# Nanobody mutants against a DUF2141 domain-containing protein

Target, a DUF2141 domain-containing protein from Sphingomonadales: MTITIAGLRNDKGVVQYCAAPRGSAFPDCEGTGVISGSVPISGQSATITLPRLANGEWAIAVFHDRNANGELDTFAGIPREGYGFSRNPGFRPRAPRFDEAVIELAGNANIDIRMRYLF

Starting nanobody: QVQLQESGGGLVQPGGSLRLSCAASGRIFSNASMSWFRQAPGKEREFVAVAYLSIDFTFYADSVQGRFTVSRDDAKNTVYLQMNSLKPEDTAVYYCAITNRVRLYRVIKYWGQGTQVTVSS

Predicted structure:
């Protein structure tokens, strides 16, 4: 699976990501089979390559960790940093459900995620 | 569990150089980062520099950019902080930290004991 991140506001910091299989917590990304990591930013984009994902259902969550501290900054529980999810679900005043971001992986896949900034 | 061992602190004159080391052992996740922080007397602990273990990425506080360089030896799980052109304002206890990611939005940090750096004529 190759994931292309677009719409990053700048090249400061890193993109933090997780790939969550069905049955794991999403987008918190807790549980068995979760894959997570960090990738550098080039211009206003980043690329995540996950070559060994098992076939099946996955949901992807990302955020722009602009100070590279590993944490999502929030104000009153609302993200102060850019974020994104597989299938680019529309904005809701809640986190997306797994089914709103789910991708069926059968072999190779190319996924585009567009970053959203609320501030 | 992660254990951190810092070394290389000491007394140096303004304009001098020091190299700090931080050796890590225990469970270190592939998505971890190793960082340097410092705390001067009466001030809050502040970020200095970070190096990621799985990607070629480093990041510096503005106050040290161009003077400090972080590097790593992955075979030894060790990160170095080369401090050049030292100023009295760099006087602080320097802490090493490892950040392990446990959830997308949550990390656990492990801290070393600190090493004193004093820049004085």
């Amino acid at each position: 699976m190759t994931i292309t991140i677009a719409g990053l506001r700048n090249d400061k910091g890193v993109v933090q990501y997780c790939a969550a299989p069905r049955g794991s917590a999403f987008p918190d990304c807790e549980g068995t089979g979760v894959i997570s990591g960090s990738v550098p930013i080039s211009g206003q984009s980043a690329t995540i390559t996950l070559p060994r994902l098992a076939n099946g259902e996955w949901a992807i969550a990302v955020f722009h960790d602009r100070n590279a501290n590993g944490e999502l900054d929030t104000f009153a529980g609302i993200p102060r940093e850019g974020y994104g999810f597989s299938r680019n679900p529309g904005f809701r005043p809640r986190a997306p459900r797994f089914d709103e971001a789910v991708i069926e992986l059968a072999g190779n896949a190319n996924i585009d995620i567009r970053m959203r900034y609320l501030f | 569990q992660v254990q951190l061992q810092e070394s290389g602190g000491g007394l140096v004159q303004p304009g001098g150089s020091l190299r700090l080391s931080c050796a890590a052992s225990g469970r270190i996740f592939s998505n971890a980062s190793m960082s340097w922080f410092r705390q001067a007397p009466g001030k809050e602990r502040e970020f200095v520099a970070v190096a990621y273990l799985s990607i070629d990425f480093t990041f510096y506080a503005d106050s040290v950019q161009g003077r400090f360089t972080v590097s790593r030896d992955d075979a030894k799980n060790t990160v170095y902080l080369q401090m050049n052109s030292l100023k009295p304002e760099d006087t602080a206890v320097y802490y090493c930290a490892i950040t392990n990611r446990v959830r997308l939005y949550r990390v656990i940090k492990y801290w070393g004991q600190g090493t004193q750096v004093t820049v004085s004529s």

The site combined target strands (Val14, Gln16–Cys18, Ser36–Val39, Ala61–Phe63, Phe85) and loops (Gly13, Pro27–Gly31, Pro40, Ala68–Leu72). The starting nanobody, the first lead, reached target Ser36 through CDR1, the surface around Val14 and Ser38 through CDR2, and Phe63 and the neighboring loops through CDR3. Numbering is sequential along each chain, not by an antibody scheme. All structures and outcomes were computed, and none was measured in an assay.

## Ile55Met and Lys109Asn

With Ile55Met and Lys109Asn, predicted binding deteriorated versus the current lead. CDR2 Ile55 had packed against target Ser38, Val39 and Pro40, and CDR3 Lys109 had hydrogen-bonded to the target's Asn69 backbone. Methionine is more flexible and asparagine has less reach, but the mutant could not be placed reliably, leaving the cause unresolved.

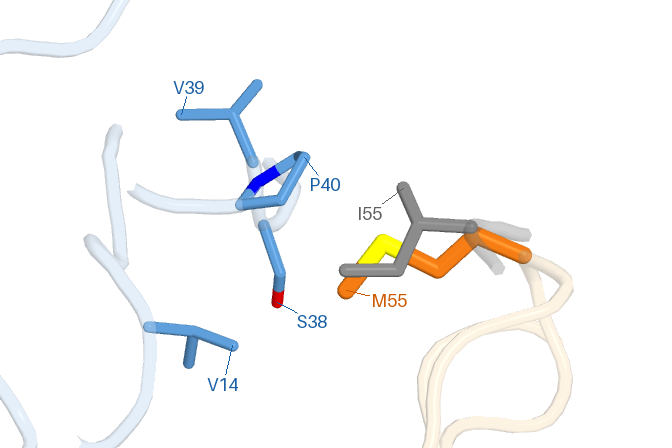
Ile55Met near target Ser38, Val39 and Pro40, with the old side chain gray, the new one orange and target residues blue. The close-ups each come from a single predicted structure, whose polar contacts are dashed; the text counts only contacts that most of the models share.

## Arg103Gly and Ile108Thr

For Arg103Gly with Ile108Thr, both in CDR3, binding was expected to rise. Arg103 had formed a salt bridge with target Asp28 and packed on Glu30, whereas glycine only grazed that loop. However, binder Tyr105 gained packing on Asp28, and binder Arg106 formed a salt bridge with Glu30, suggesting that CDR3 had settled differently. Position 108 made no steady contact with either side chain. The pair was carried forward.

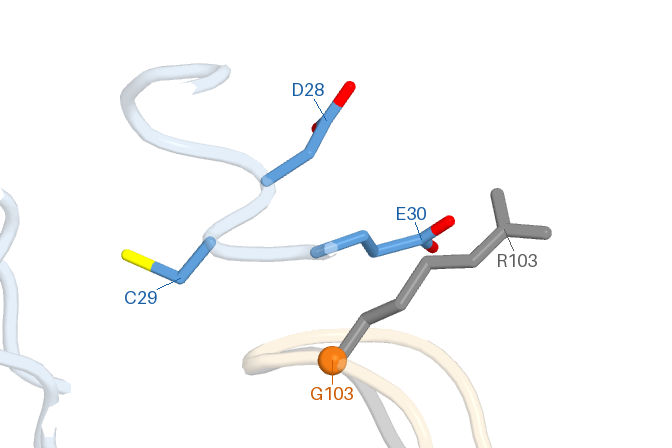
Arg103Gly near target Asp28, Cys29 and Glu30.

## Tyr52Ile and Tyr105Arg

Predicted affinity for Tyr52Ile with Tyr105Arg was severely compromised. CDR2 Tyr52 had packed on target Ser38 and Ala68 and hydrogen-bonded to Gln16 and the Ala68 backbone. CDR3 Tyr105 had lain against target Pro27, Asp28, Phe63 and Leu72. No dependable pose emerged, and losing either aromatic ring could have been responsible.

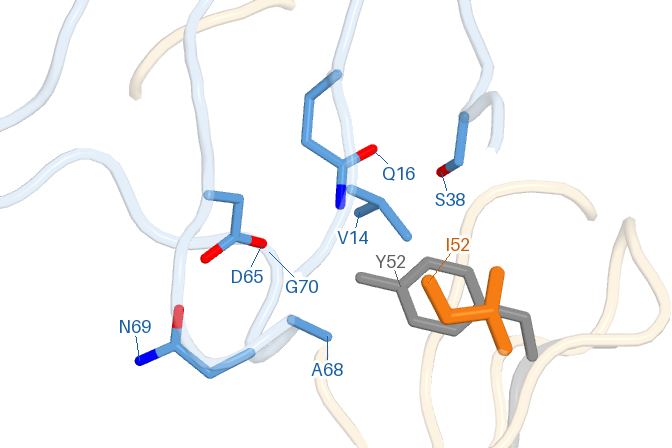
Tyr52Ile near target Val14, Gln16, Ser38 and Ala68.

## Val107Thr

The Val107Thr mutant's predicted affinity rose above that of the current lead. CDR3 Val107 had only brushed target Gly70 and Glu71; threonine packed against both and hydrogen-bonded to Glu71. Threonine keeps valine's branched shape but replaces a methyl with a hydroxyl, which probably suited this acidic neighbor. The mutation was retained.

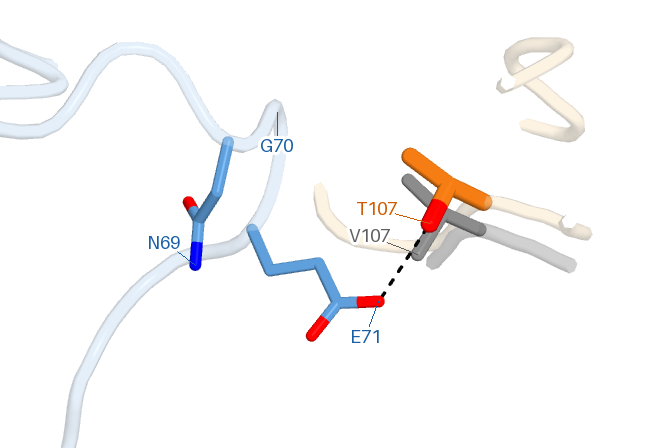
Val107Thr near target Asn69, Gly70 and Glu71.

## Tyr52Phe and Thr107Ile

The Tyr52Phe, Thr107Ile mutant was predicted to bind far less avidly than the current lead. Phe52 still packed on target Val14 and Ser38 but lost the Ala68 packing and the hydrogen bonds to Gln16 and Ala68. Ile107 stayed against target Gly70 and Glu71 without hydrogen bonding. Binder Phe57 shifted from target Gly13 to Pro40. Each mutation removed a hydroxyl, and either loss may have mattered.

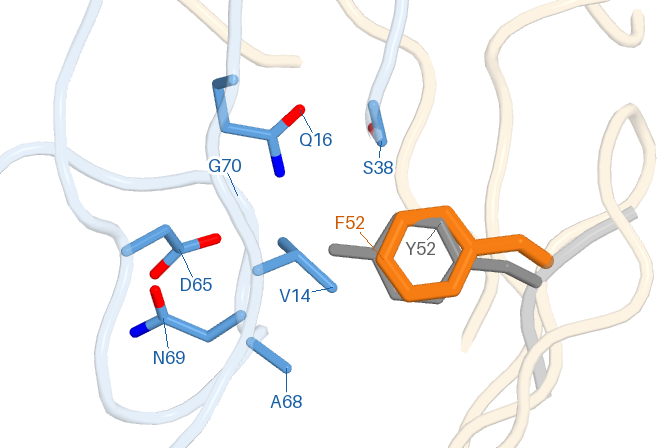
Tyr52Phe near target Val14, Gln16, Ser38 and Ala68.

## Asn31Asp and Phe59Ile

The computed effect of Asn31Asp with Phe59Ile on binding was favorable. In CDR1, Asp31 hydrogen-bonded to target Ser36, which Asn31 had scarcely reached in the current lead. In CDR2, Phe59 had packed on target Asn67 and Ala68, whereas the smaller isoleucine met Gly13. Binder Phe57 gained target Pro40, while Tyr52 lost its Gln16 and Ala68 contacts, so those hydrogen bonds were apparently dispensable here. Both mutations entered the lead, their contributions unseparated.

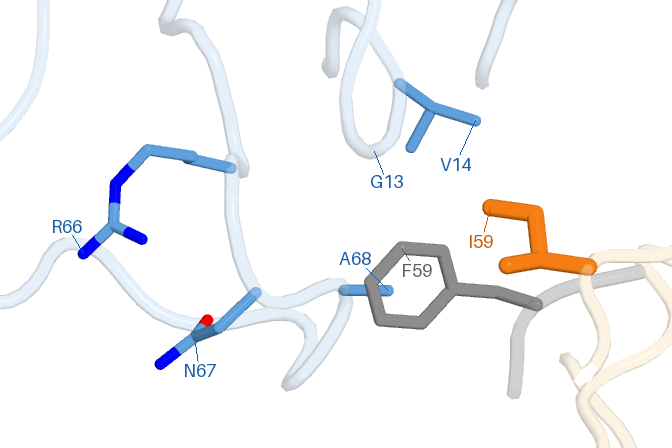
Phe59Ile near target Gly13, Asn67 and Ala68.

## Tyr105His and Thr107Asn

With Tyr105His and Thr107Asn, modelled binding deteriorated sharply. The smaller His105 ring kept target Phe63 and Leu72 but lost Pro27 and Asp28. Asn107, although polar, only skimmed target Asn69–Glu71 and lacked threonine's hydrogen bonds to Glu71. Binder Arg101 moved from target Gly70 to Gln16 and Gly37, and Leu104 lost target Gln16, suggesting a wider disturbance of CDR3.

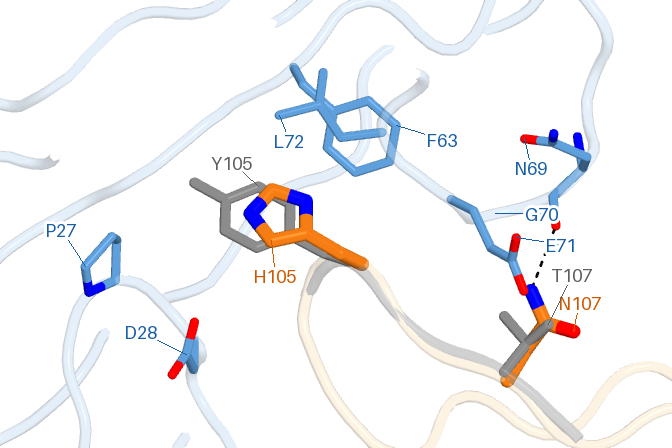
Tyr105His and Thr107Asn near target Pro27, Asp28, Phe63, Glu71 and Leu72.

## Gly103Asn and Arg106Leu

For Gly103Asn with Arg106Leu, binding was expected to fall steeply. Leucine could not reproduce Arg106's salt bridge with target Glu30, and asparagine added bulk where Gly103 had lightly touched target Asp28–Glu30. Either change might have unsettled CDR3, but no reliable pose was available to show this.

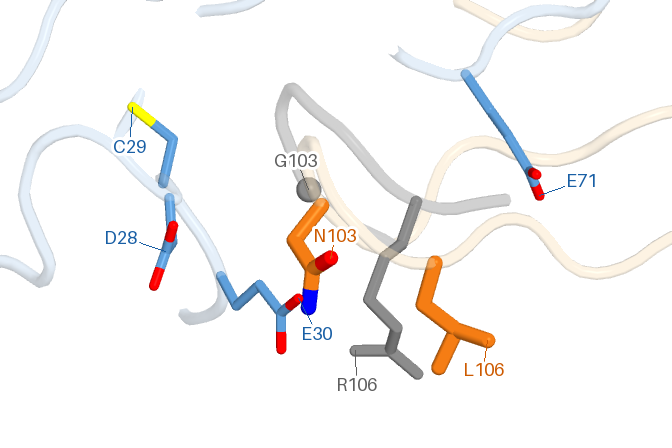
Gly103Asn and Arg106Leu, laid onto the earlier design's pose, near target Asp28, Cys29 and Glu30.

## Phe29Asp and Ala32Ser

Predicted affinity for Phe29Asp with Ala32Ser was compromised. Neither CDR1 position touched the target steadily before or after, so the contacts did not explain the result. The more polar side chains may have altered the loop's own packing.

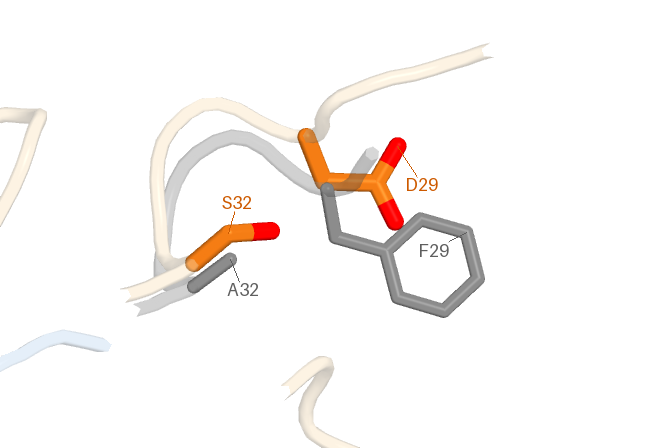
Phe29Asp and Ala32Ser, with no target residue close enough to be drawn.

## Tyr105Arg and Arg106Ser

The Tyr105Arg, Arg106Ser mutant's predicted affinity sank far below that of the current lead. The mutations removed the ring lying on target Pro27, Asp28, Phe63 and Leu72, and the side chain paired with target Glu30. The resulting pose was uncertain. Moving the positive charge back by a residue apparently could not compensate.

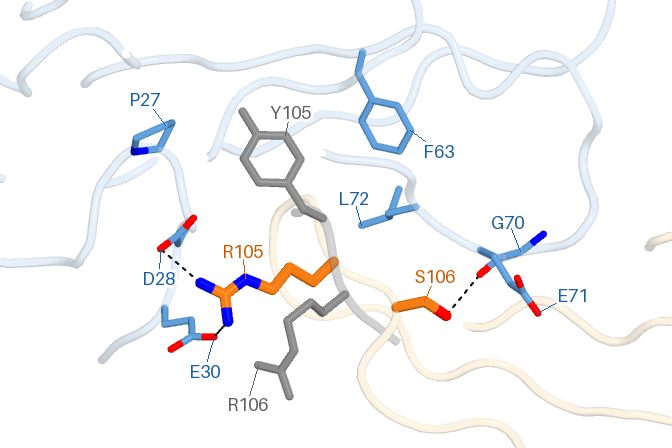
Tyr105Arg and Arg106Ser near target Pro27, Glu30, Phe63 and Leu72.

## Asp31Asn and Val102Leu

The Asp31Asn, Val102Leu mutant was predicted to bind less avidly than the current lead. The restored Asn31 still hydrogen-bonded to target Ser36, so that bond did not require aspartate. CDR3 Val102 had packed on target Glu30, whereas leucine only grazed Cys29 and Glu30. A poorer fit there was plausible, though the lost charge at position 31 could also have contributed.

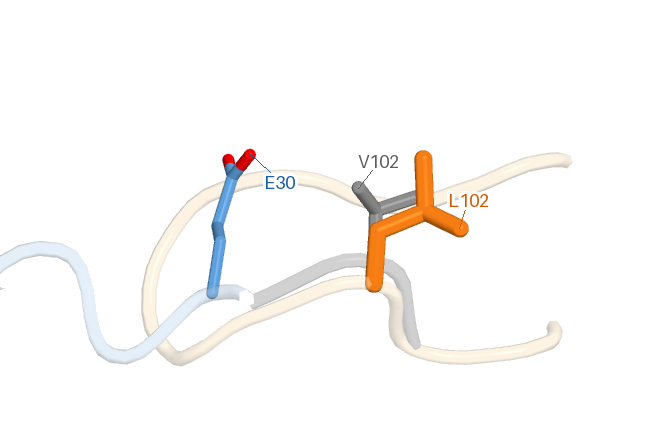
Val102Leu near target Glu30.

## Ile55Val and Val102Glu

The computed effect of Ile55Val with Val102Glu was strongly unfavorable. Valine shortened the side chain that had packed on target Val39, and glutamate introduced a negative charge where Val102 had met target Glu30. Repulsion was a reasonable inference, but the mutant gave no trustworthy pose.

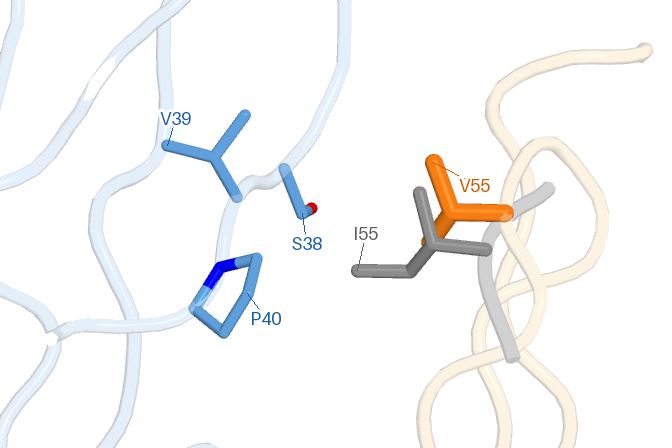
Ile55Val near target Ser38, Val39 and Pro40.

## Asn100Gln

With Asn100Gln, predicted binding held about steady. Neither amide made a stable target contact from this CDR3 position, consistent with the extra methylene making little difference. The current lead kept Asn100.

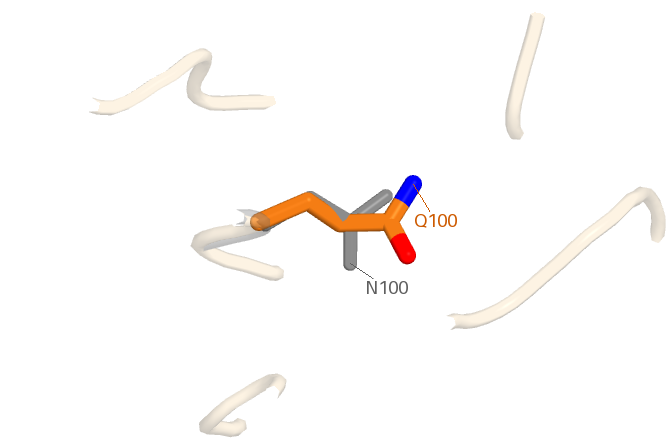
Asn100Gln, with no target residue close enough to be drawn.

## Tyr52Phe and Arg101Ile

For Tyr52Phe with Arg101Ile, binding was expected to fall greatly. Tyr52 had packed on target Val14 and Ser38, and CDR3 Arg101 had hydrogen-bonded to the target's Gly70 backbone. Phenylalanine preserved the ring, whereas isoleucine's side chain cannot donate a hydrogen bond. This cast suspicion on position 101, but the pose was unreliable and neither mutation was isolated.

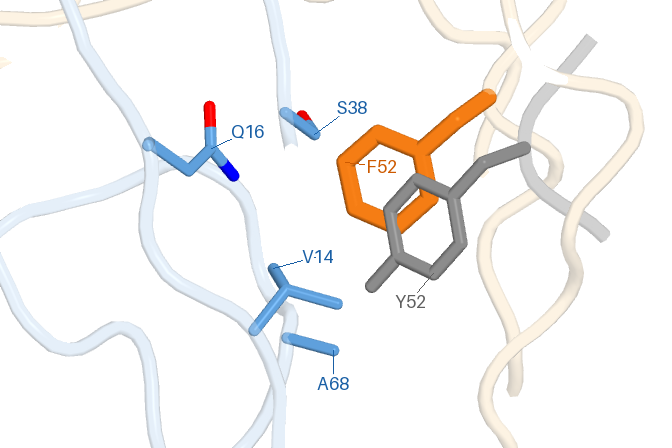
Tyr52Phe near target Val14, Gln16, Ser38 and Ala68.

## Tyr52Lys

Predicted affinity for Tyr52Lys was severely compromised. Lysine hydrogen-bonded to target Ser38 and packed on Ala68, but gave up tyrosine's packing on Val14 and Ser38. Binder Phe57, Ile59 and Val102 lost target Pro40, Gly13 and Glu30, respectively, despite new contacts from binder Asp31, Ser33 and Ile55. A flexible, charged chain seemingly could not seat CDR2 as tyrosine had.

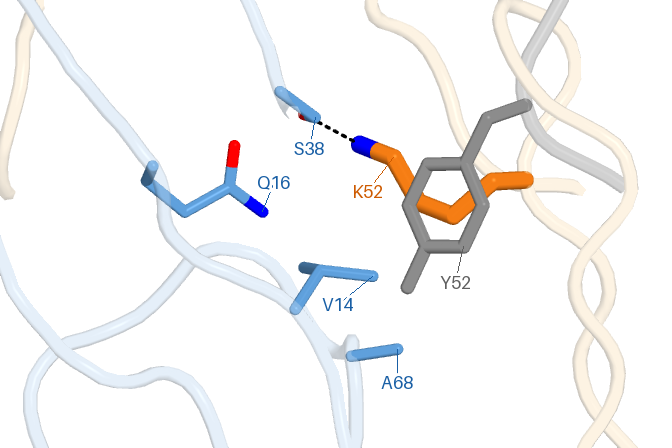
Tyr52Lys near target Val14, Gln16, Ser38 and Ala68.

## Ile55Thr and Thr99Ser

The Ile55Thr, Thr99Ser mutant's predicted affinity sank well below that of the current lead. The smaller, polar Thr55 lost the packing on target Val39 and only brushed Ser38, while CDR3 position 99 remained without steady contact. Binder Phe57 gained target Ser38 and Val39, and Phe47 gained Ala68, but Thr107 lost its packing on target Glu71. Reduced hydrophobic contact at position 55 may have shifted the interface.

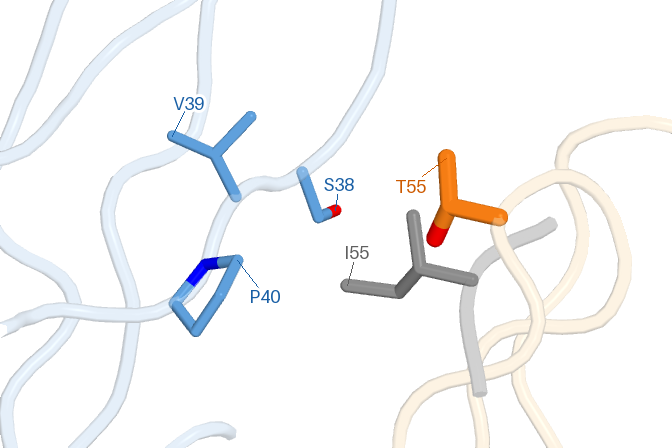
Ile55Thr near target Ser38, Val39 and Pro40.

## Ile55Asp and Arg101Thr

The Ile55Asp, Arg101Thr mutant was predicted to bind far less avidly than the current lead. Aspartate put a charge where isoleucine had packed on hydrophobic target Val39, and threonine was probably too short to replace arginine's bond to the target's Gly70 backbone. Without a credible pose, both explanations remained tentative.

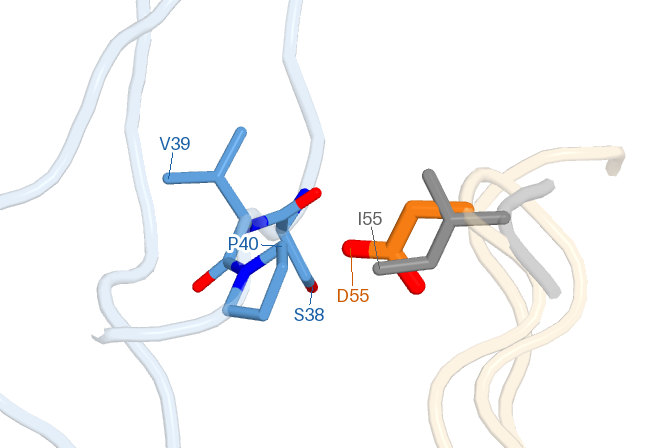
Ile55Asp, laid onto the earlier design's pose, near target Ser38, Val39 and Pro40.

## The final design and the target's preferences

The best design carried Asn31Asp, Phe59Ile, Arg103Gly, Val107Thr and Ile108Thr. It was predicted to bind far better than the starting nanobody, with moderate confidence in the modelled interface.

Final sequence: QVQLQESGGGLVQPGGSLRLSCAASGRIFSDASMSWFRQAPGKEREFVAVAYLSIDFTIYADSVQGRFTVSRDDAKNTVYLQMNSLKPEDTAVYYCAITNRVGLYRTTKYWGQGTQVTVSS

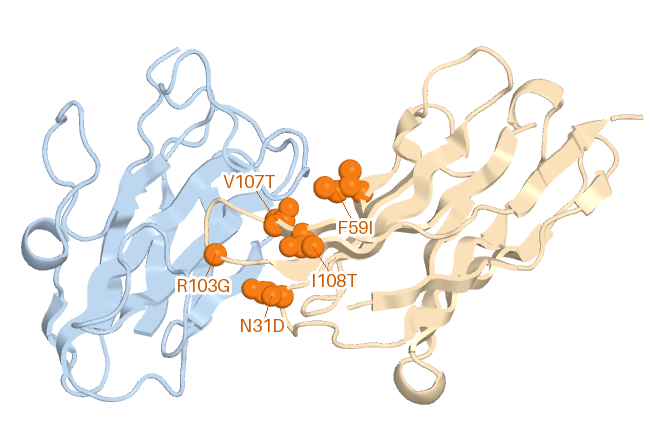
The final complex, with the target pale blue, the binder pale orange and side chains differing from the start as orange spheres.

The predictions favored a CDR3 with a hydrophobic center and polar flanks. Binder Leu104, never mutated, packed on target Gln16–Cys18, Cys29, Ala61 and Phe63 and made a backbone hydrogen bond with Asp28. Beside it, the large Tyr105 ring covered target Pro27, Asp28, Phe63 and Leu72. The preferred flanks were a long donor at 101 for the target's Gly70 backbone, compact Val102 and positive Arg106 at target Glu30, glycine at 103, and a small, branched, hydroxyl-bearing residue at 107 for target Glu71.

In CDR2, the predictions favored tyrosine at 52 against target Val14 and Ser38, with hydrophobic Ile55, Phe57 and Ile59 meeting target Val39, Pro40 and Gly13, respectively. CDR1 Asp31 supplied a hydrogen-bond acceptor for target Ser36.

Only the preferences for Thr107 over valine and Tyr52 over lysine rested on single mutations. With that caveat, the predictions argued against replacing either interface tyrosine or Ile55, removing Arg101 or Arg106, placing an acid beside target Glu30, or assuming that CDR1 residues outside the interface were free to change.